Interviewer: What surface does this antibody Fv cover?

Designer: Two helical stretches and nearby loops of a YlxR domain-containing protein from Pseudobutyrivibrio, where nonpolar side chains lie among charged ones. All structures and binding effects here are computed, not measured.

Interviewer: The target sequence is: MTGKVLPLRKCVACGQMIPKDQLFRVVRVDGKVQLDLSQKAQGRGAWVCKNPQCVALAEKKKSFNRAFKTPVSEEVINSIKMELENGSR

The starting Fv, numbered sequentially along each chain, is: VH: QVQLVQSGAEVKKPGSSVKVSCKASGGDFDIIIISWVRQAPGQGLEYLGWIAPVWSFTKYNEKFKGRVTITADKSTSTAYMELSSLRSEDTAVYYCARDDLVPGPPFGLDYWGQGTMVTVSS VL: DVVMTQSPLSLPVTLGQPASISCRSSQSLLLSNGNNYLYWFQQRPGQSPRRLIYKASNRDSGVPDRFSGSGSGTDFTLKISRVEAEDVGVYYCMQSIQGPLTFGQGTKLEIK

Folding the sequences together gives this model.
Amino acid sequence: MTGKVLPLRKCVACGQMIPKDQLFRVVRVDGKVQLDLSQKAQGRGAWVCKNPQCVALAEKKKSFNRAFKTPVSEEVINSIKMELENGSR
Amino acid sequence: QVQLVQSGAEVKKPGSSVKVSCKASGGDFDIIIISWVRQAPGQGLEYLGWIAPVWSFTKYNEKFKGRVTITADKSTSTAYMELSSLRSEDTAVYYCARDDLVPGPPFGLDYWGQGTMVTVSS
Amino acid sequence: DVVMTQSPLSLPVTLGQPASISCRSSQSLLLSNGNNYLYWFQQRPGQSPRRLIYKASNRDSGVPDRFSGSGSGTDFTLKISRVEAEDVGVYYCMQSIQGPLTFGQGTKLEIK
């Protein structure tokens, strides 16, 4: 934490407002929903906390399907799982 | 009515392994995290690691460097902790604990099992 | 690892009097969303730990209102406004902002 206020975004799973550096961003680009690691891709994003509970709940409830009003590939959730498993610090 | 029920006490020889079970009920095993914590007699609490059973995703306290293995069986809603190469200083009560609240960083440890005494004696 | 330091380690208290337990962390537990990832547990003699307080100041369901948590950043306090006989036990703070989870050393509360 840098001591500056980071922009807050709502987690699609838990509904809380969370600093964006603690969230994964998923974005719809050219009709395809994908993980946006840079958080710089153009378009409206949907966000989920960087923790197993929120990602599991988002998967179970199809939270990204609802957020984008379209079927979302299992590859998106799998990408998030990979980042979560590899993430540390 | 969340409950975590652990397996019974064990007496082990140095160099062997122990596997403690923790059966969860009264919640959604698909979205919980099960953590393992131990307490040597007269001592404080020491964290071992956790599992997200839905994916078998684990993280360990590095202090235990490959001696601890945490697993889960979703079909029985049961988590397991195995500690290998046991030493006398591993004598402790081993607890499982969980957090099925979904907001923010996990690991609130809001429900605890009854504990499993593991005694390592030569 | 985040080091959690409790004081006092031994706390004799007269029945009906207040008690106060301090917990200090080696790093800030405050996230920019305003939450402190600090938790308080009670372990009565012969029992498993029980969570009393989550996120520094929130009392769990069924915890008497004589228990309160306060503090932010690196300094936290658990208070018992009027100690009762059932409050005897060891109290632990814990942080969850950074793995591995770490606990304070514990504070043994006794009735004198």

What happens with heavy Ile31 to Tyr and heavy Pro105 to Arg?

Designer: Ile31 rests against target Ala56 and Leu57, while Pro105 has no consistent partner. The design scores below the start and has no reliable pose. Tyrosine may be too bulky beside that helix.

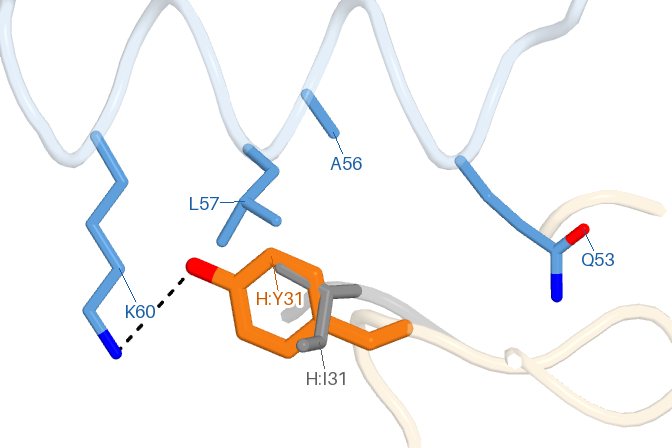
Heavy Ile31 to Tyr near target Ala56 and Leu57, with the old side chain gray, the new orange and the target blue. In every panel, a dashed line is a polar contact in that particular model; only those that persist from model to model count as bonds in the text.

Interviewer: And heavy Asp30 to Glu with light Asn33 to Ser?

Designer: Asp30 grazes target Ala56 and Lys60, and Asn33 lies against target Pro19. The pair is predicted to be deleterious. Placement becomes uncertain, though serine may cover the proline less well.

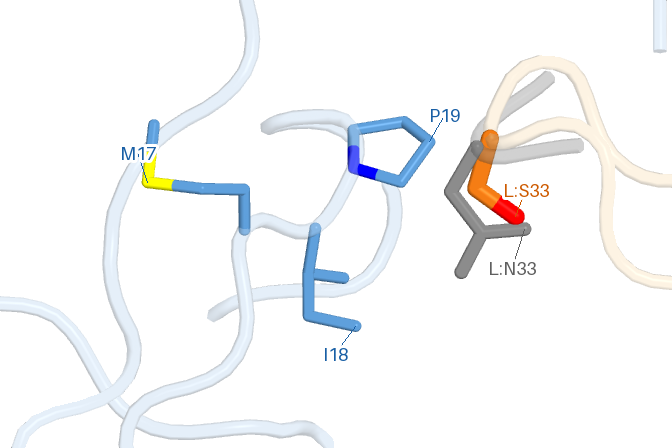
Light Asn33 to Ser near target Pro19, overlaid on the earlier pose.

Interviewer: What about heavy Asp99 to Thr with light Asn33 to Asp?

Designer: Asp99 has a backbone hydrogen bond with target Gln53, and Asn33 meets target Pro19. This is a predicted gain, making it the best design so far. Thr99 only brushes Gln53, Asp33 stays on Pro19, and light Ser32 gains a hydrogen bond to target Asp21. That bond may help offset lost packing between heavy Pro103 and target Cys14, and between light Leu31 and target Pro19.

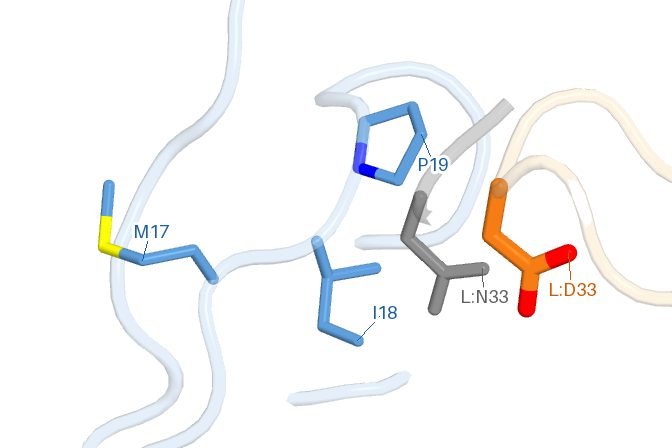
Light Asn33 to Asp beside target Pro19.

Interviewer: From there, heavy Asp30 to Ser and light Gly99 to Leu?

Designer: Asp30 now forms a salt bridge with target Lys60, and Gly99 skims target Ser88 and Arg89. The design is predicted to bind worse. Serine cannot keep the bridge and leucine finds no lasting contact, so the lost charge pair probably goes uncompensated. Heavy Phe107 also leaves target Arg89.

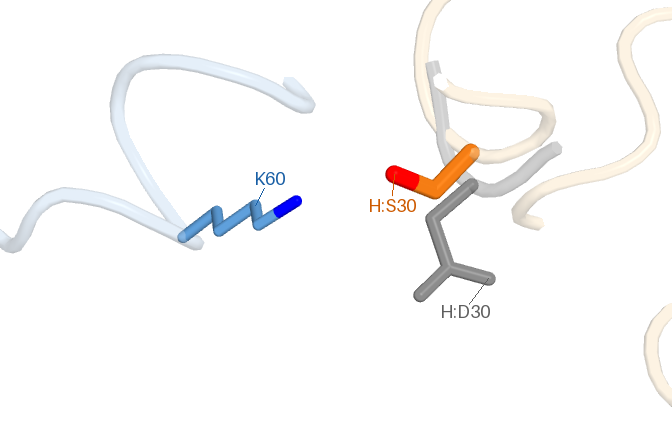
Heavy Asp30 to Ser beside target Lys60.

Interviewer: How do heavy Asp28 to Thr and heavy Phe57 to Tyr fare?

Designer: Asp28 pairs with the charge of target Lys60, while Phe57 sits against target Lys81 and Glu85. The predicted loss is large, with no dependable pose. Either removing the charge or adding the hydroxyl could be responsible.

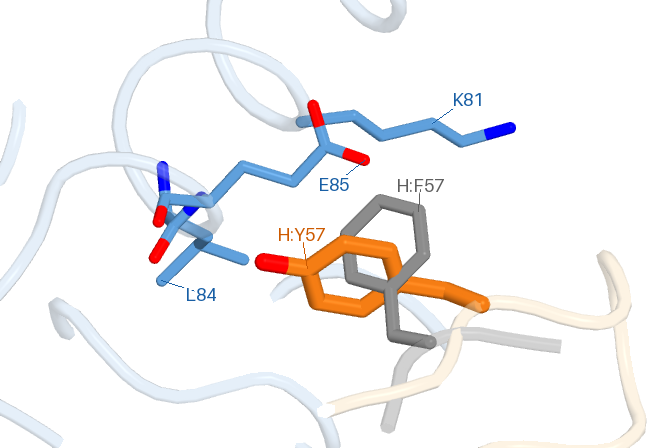
Heavy Phe57 to Tyr near target Lys81, Leu84 and Glu85.

Interviewer: And heavy Ile33 to Met with heavy Trp55 to Met?

Designer: Ile33 touches target Pro52 and Gln53. Trp55 spans target Pro52, Val55, Ala56, Lys81 and Leu84, and hydrogen-bonds to Glu59. These mutations are predicted to destabilize the complex greatly, leaving its arrangement unclear. Methionine probably cannot replace the broad indole ring and its hydrogen-bond donor.

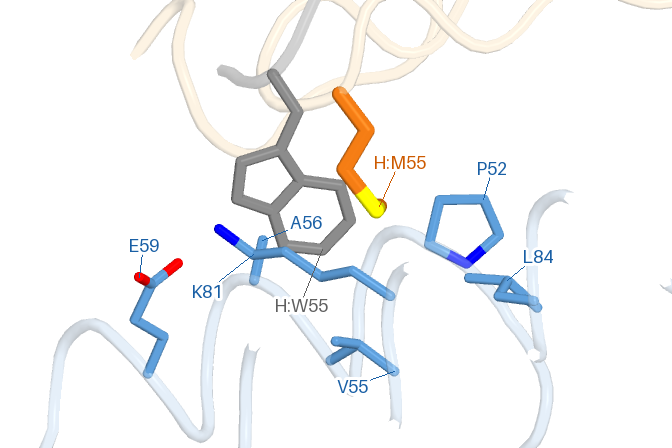
Heavy Trp55 to Met near target Pro52, Glu59 and Leu84.

Interviewer: What of heavy Thr99 to Ser and heavy Pro103 to Met?

Designer: Thr99 lightly touches target Gln53, and Pro103 target Gln16. The pair scores far below the best design so far, without a trustworthy pose. Such faint contacts don't explain that; proline may be holding the heavy CDR3 loop in shape.

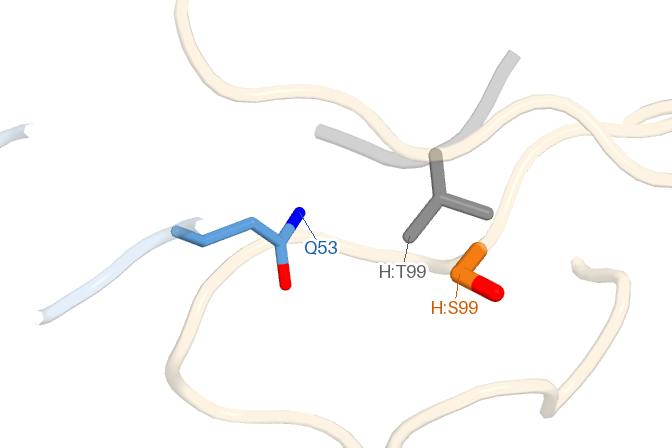
Heavy Thr99 to Ser beside target Gln53.

Interviewer: Next, heavy Ile33 to Ser with heavy Trp55 to Arg?

Designer: Both original residues contact target Pro52, and Trp55 reaches across both helices. This is predicted to be strongly deleterious. The new contacts are uncertain, but polar replacements plausibly suit this largely nonpolar patch poorly.

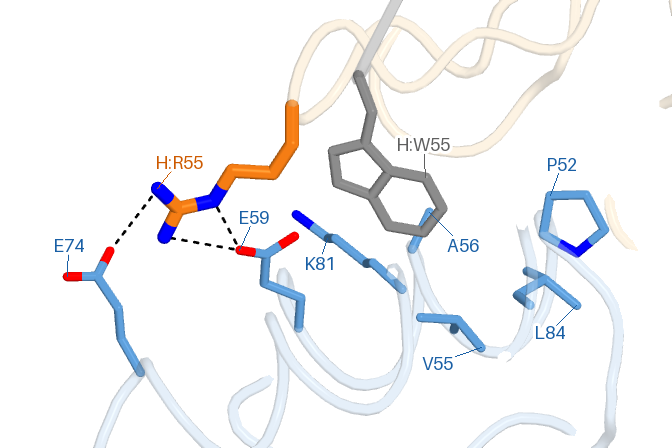
Heavy Trp55 to Arg near target Val55, Glu59 and Lys81.

Interviewer: And heavy Ile33 to Tyr with heavy Pro106 to Phe?

Designer: Ile33 lies against target Pro52 and Gln53, and Pro106 against target Asn51. The design is predicted to bind much worse, and no clear pose emerges. The aromatic rings may crowd this stretch of the target.

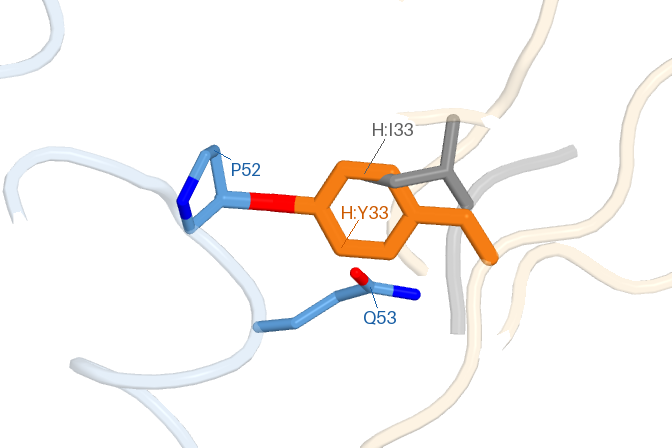
Heavy Ile33 to Tyr beside target Pro52 and Gln53.

Interviewer: What about heavy Ala52 to Leu and light Gly99 to Trp?

Designer: Ala52 just reaches target Pro52, and Gly99 target Ser88 and Arg89. This is a large predicted gain, and both mutations carry forward. Leu52 settles against Pro52, and Trp99 makes a backbone-to-backbone hydrogen bond with Ser88. Filling spare room probably outweighs losing the heavy Asp30 salt bridge and heavy Ile33's contact with Pro52, though neither mutation can be credited alone.

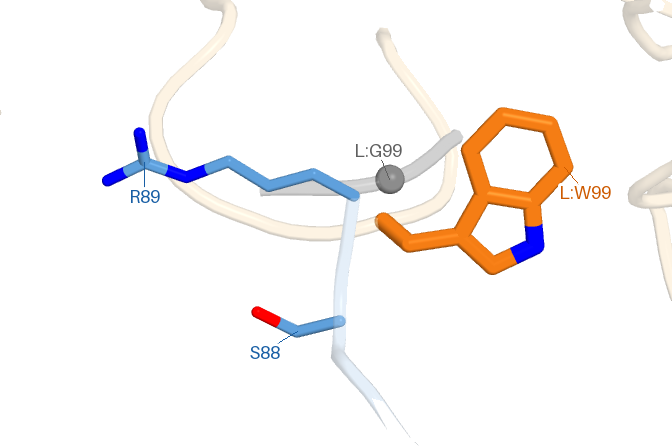
Light Gly99 to Trp beside target Ser88 and Arg89.

Interviewer: Then heavy Ile31 to Leu with light Asp33 to Ile?

Designer: Ile31 touches target Ala56 and has a backbone hydrogen bond with target Gln53; Asp33 rests on target Pro19. The result is a predicted loss. The pose shifts, Leu31 meets target Lys60, and Ile33 has no stable partner. Hydrogen bonds from heavy Thr99 to target Gln53 and light Ser32 to target Asp21 disappear, which may explain the cost.

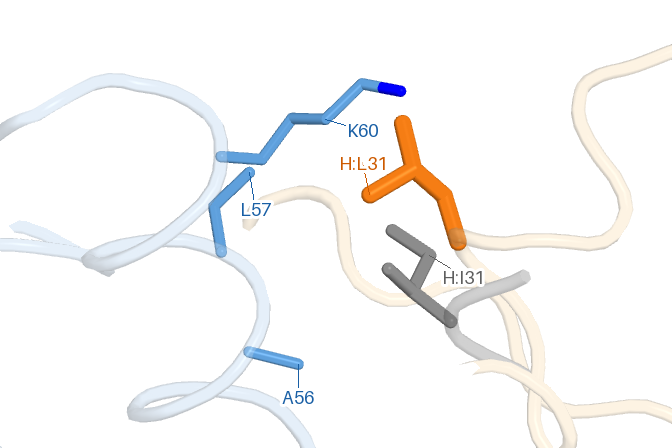
Heavy Ile31 to Leu near target Ala56, Leu57 and Lys60.

Interviewer: How about heavy Ile32 to Met and heavy Leu52 to Tyr?

Designer: Ile32 grazes target Gln53, and Leu52 covers target Pro52. The pair is predicted to destabilize the complex severely, with no settled pose. Space that accommodates leucine may be too tight for tyrosine.

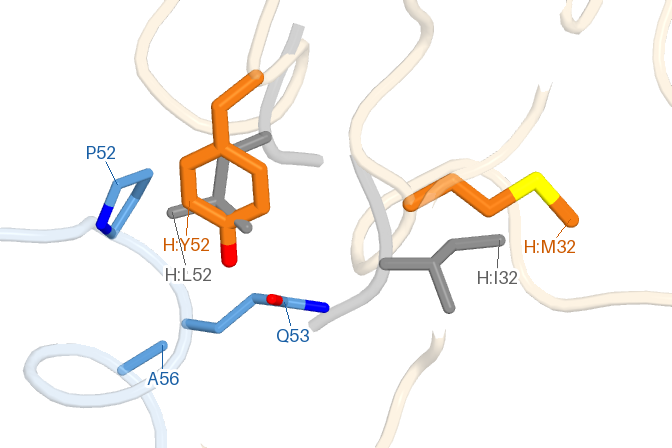
Heavy Leu52 to Tyr and Ile32 to Met near target Pro52 and Gln53.

Interviewer: And heavy Trp55 to Lys with heavy Phe57 to His?

Designer: Trp55 bridges the helices, with Phe57 alongside on target Lys81 and Glu85. This scores far below the best design so far and cannot be placed reliably. Losing broad hydrophobic coverage is a likely cause, consistent with the other Trp55 replacements.

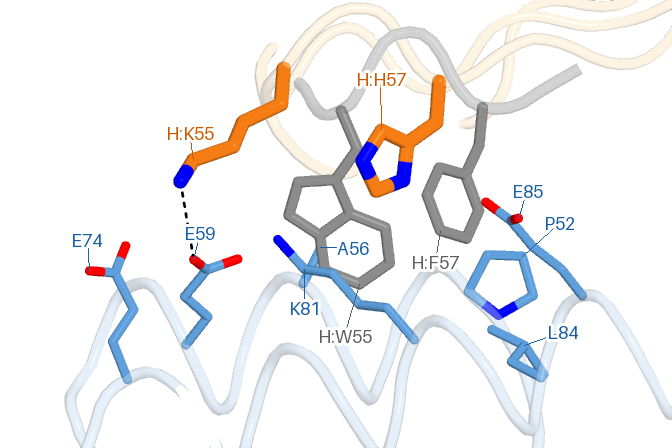
Heavy Trp55 to Lys and Phe57 to His near target Glu59, Lys81 and Glu85.

Interviewer: What happens with heavy Asp100 to Gln and light Trp99 to Leu?

Designer: Asp100 brushes target Gln53, and Trp99 bonds through its backbone to target Ser88. The pair is predicted to be neutral and is not kept. Gln100 still brushes Gln53, Leu99 leans on target Arg89, and heavy Lys59 gains a hydrogen bond to target Glu85's backbone, while light Leu31 leaves target Gln22. These exchanges may cancel out.

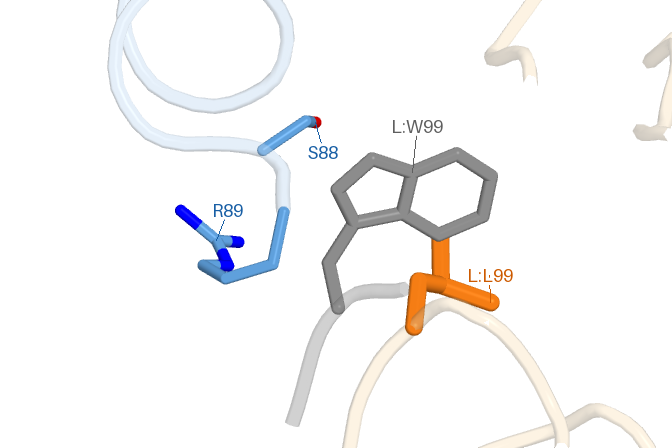
Light Trp99 to Leu beside target Ser88 and Arg89.

Interviewer: And heavy Ile32 to Ser with light Ile97 to Val?

Designer: Ile32 makes marginal contact with target Gln53, and Ile97 with target Arg89. The mutations are predicted to be beneficial, giving a new best design so far. Both contacts stay marginal and light Leu31 loses target Gln22, so the contacts don't explain the gain.

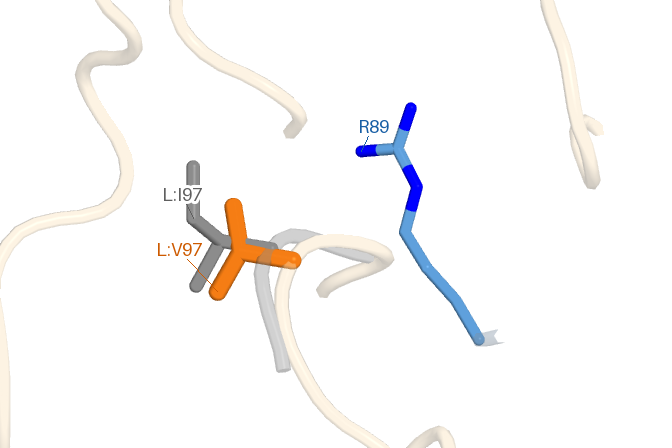
Light Ile97 to Val beside target Arg89.

Interviewer: What about heavy Leu101 to Glu with light Asp33 to Phe?

Designer: Leu101 nestles against target Gln53, Cys54 and Leu57, and Asp33 against target Pro19 and Gln22. The design is predicted to bind worse. Phe33 reaches target Leu8 and Pro19, but Glu101 disengages, probably because a charge suits that patch poorly. Light Ser32 and Ser96 also lose their hydrogen bonds to target Asp21 and Arg89.

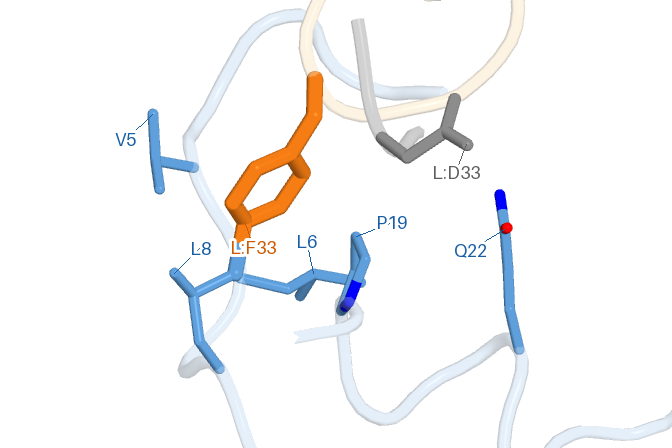
Light Asp33 to Phe near target Leu8, Pro19 and Gln22.

Interviewer: Which design is best overall?

Designer: The one carrying heavy Ile32 to Ser, Ala52 to Leu and Asp99 to Thr, with light Asn33 to Asp, Ile97 to Val and Gly99 to Trp. It scores far above the start, with a confidently modelled interface.

Its sequence is: VH: QVQLVQSGAEVKKPGSSVKVSCKASGGDFDISIISWVRQAPGQGLEYLGWILPVWSFTKYNEKFKGRVTITADKSTSTAYMELSSLRSEDTAVYYCARTDLVPGPPFGLDYWGQGTMVTVSS VL: DVVMTQSPLSLPVTLGQPASISCRSSQSLLLSDGNNYLYWFQQRPGQSPRRLIYKASNRDSGVPDRFSGSGSGTDFTLKISRVEAEDVGVYYCMQSVQWPLTFGQGTKLEIK

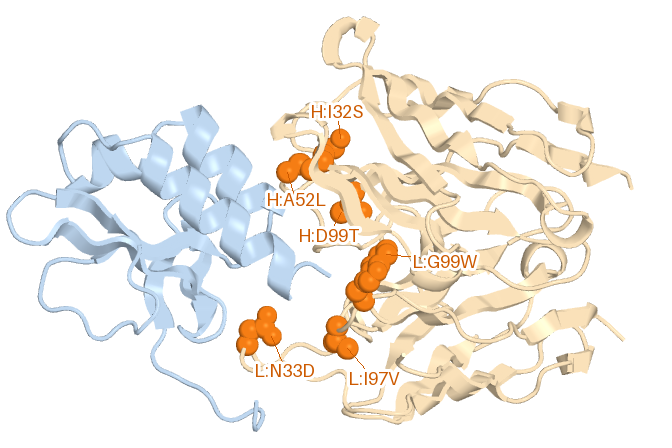
The final complex, with the target pale blue, the binder pale orange and mutated side chains as orange spheres.

Interviewer: So what does this target want from a binder?

Designer: The predictions favor aromatic heavy Trp55 and Phe57 against the helices, and medium aliphatic side chains at heavy 31, 33, 52 and 101 along target Pro52 through Leu57. Around that core, they favor acidic heavy Asp28 facing target Lys60, small polar light Ser32 and Asp33 near target Pro19 through Gln22, and tryptophan or perhaps leucine at light 99 against target Arg89.

They argue against charges in the core, tyrosine at heavy 31, 33 or 52, hydrophobic residues at light 33, and replacing the heavy CDR3 prolines. Because the mutations all come in pairs, each preference at a single position remains an inference.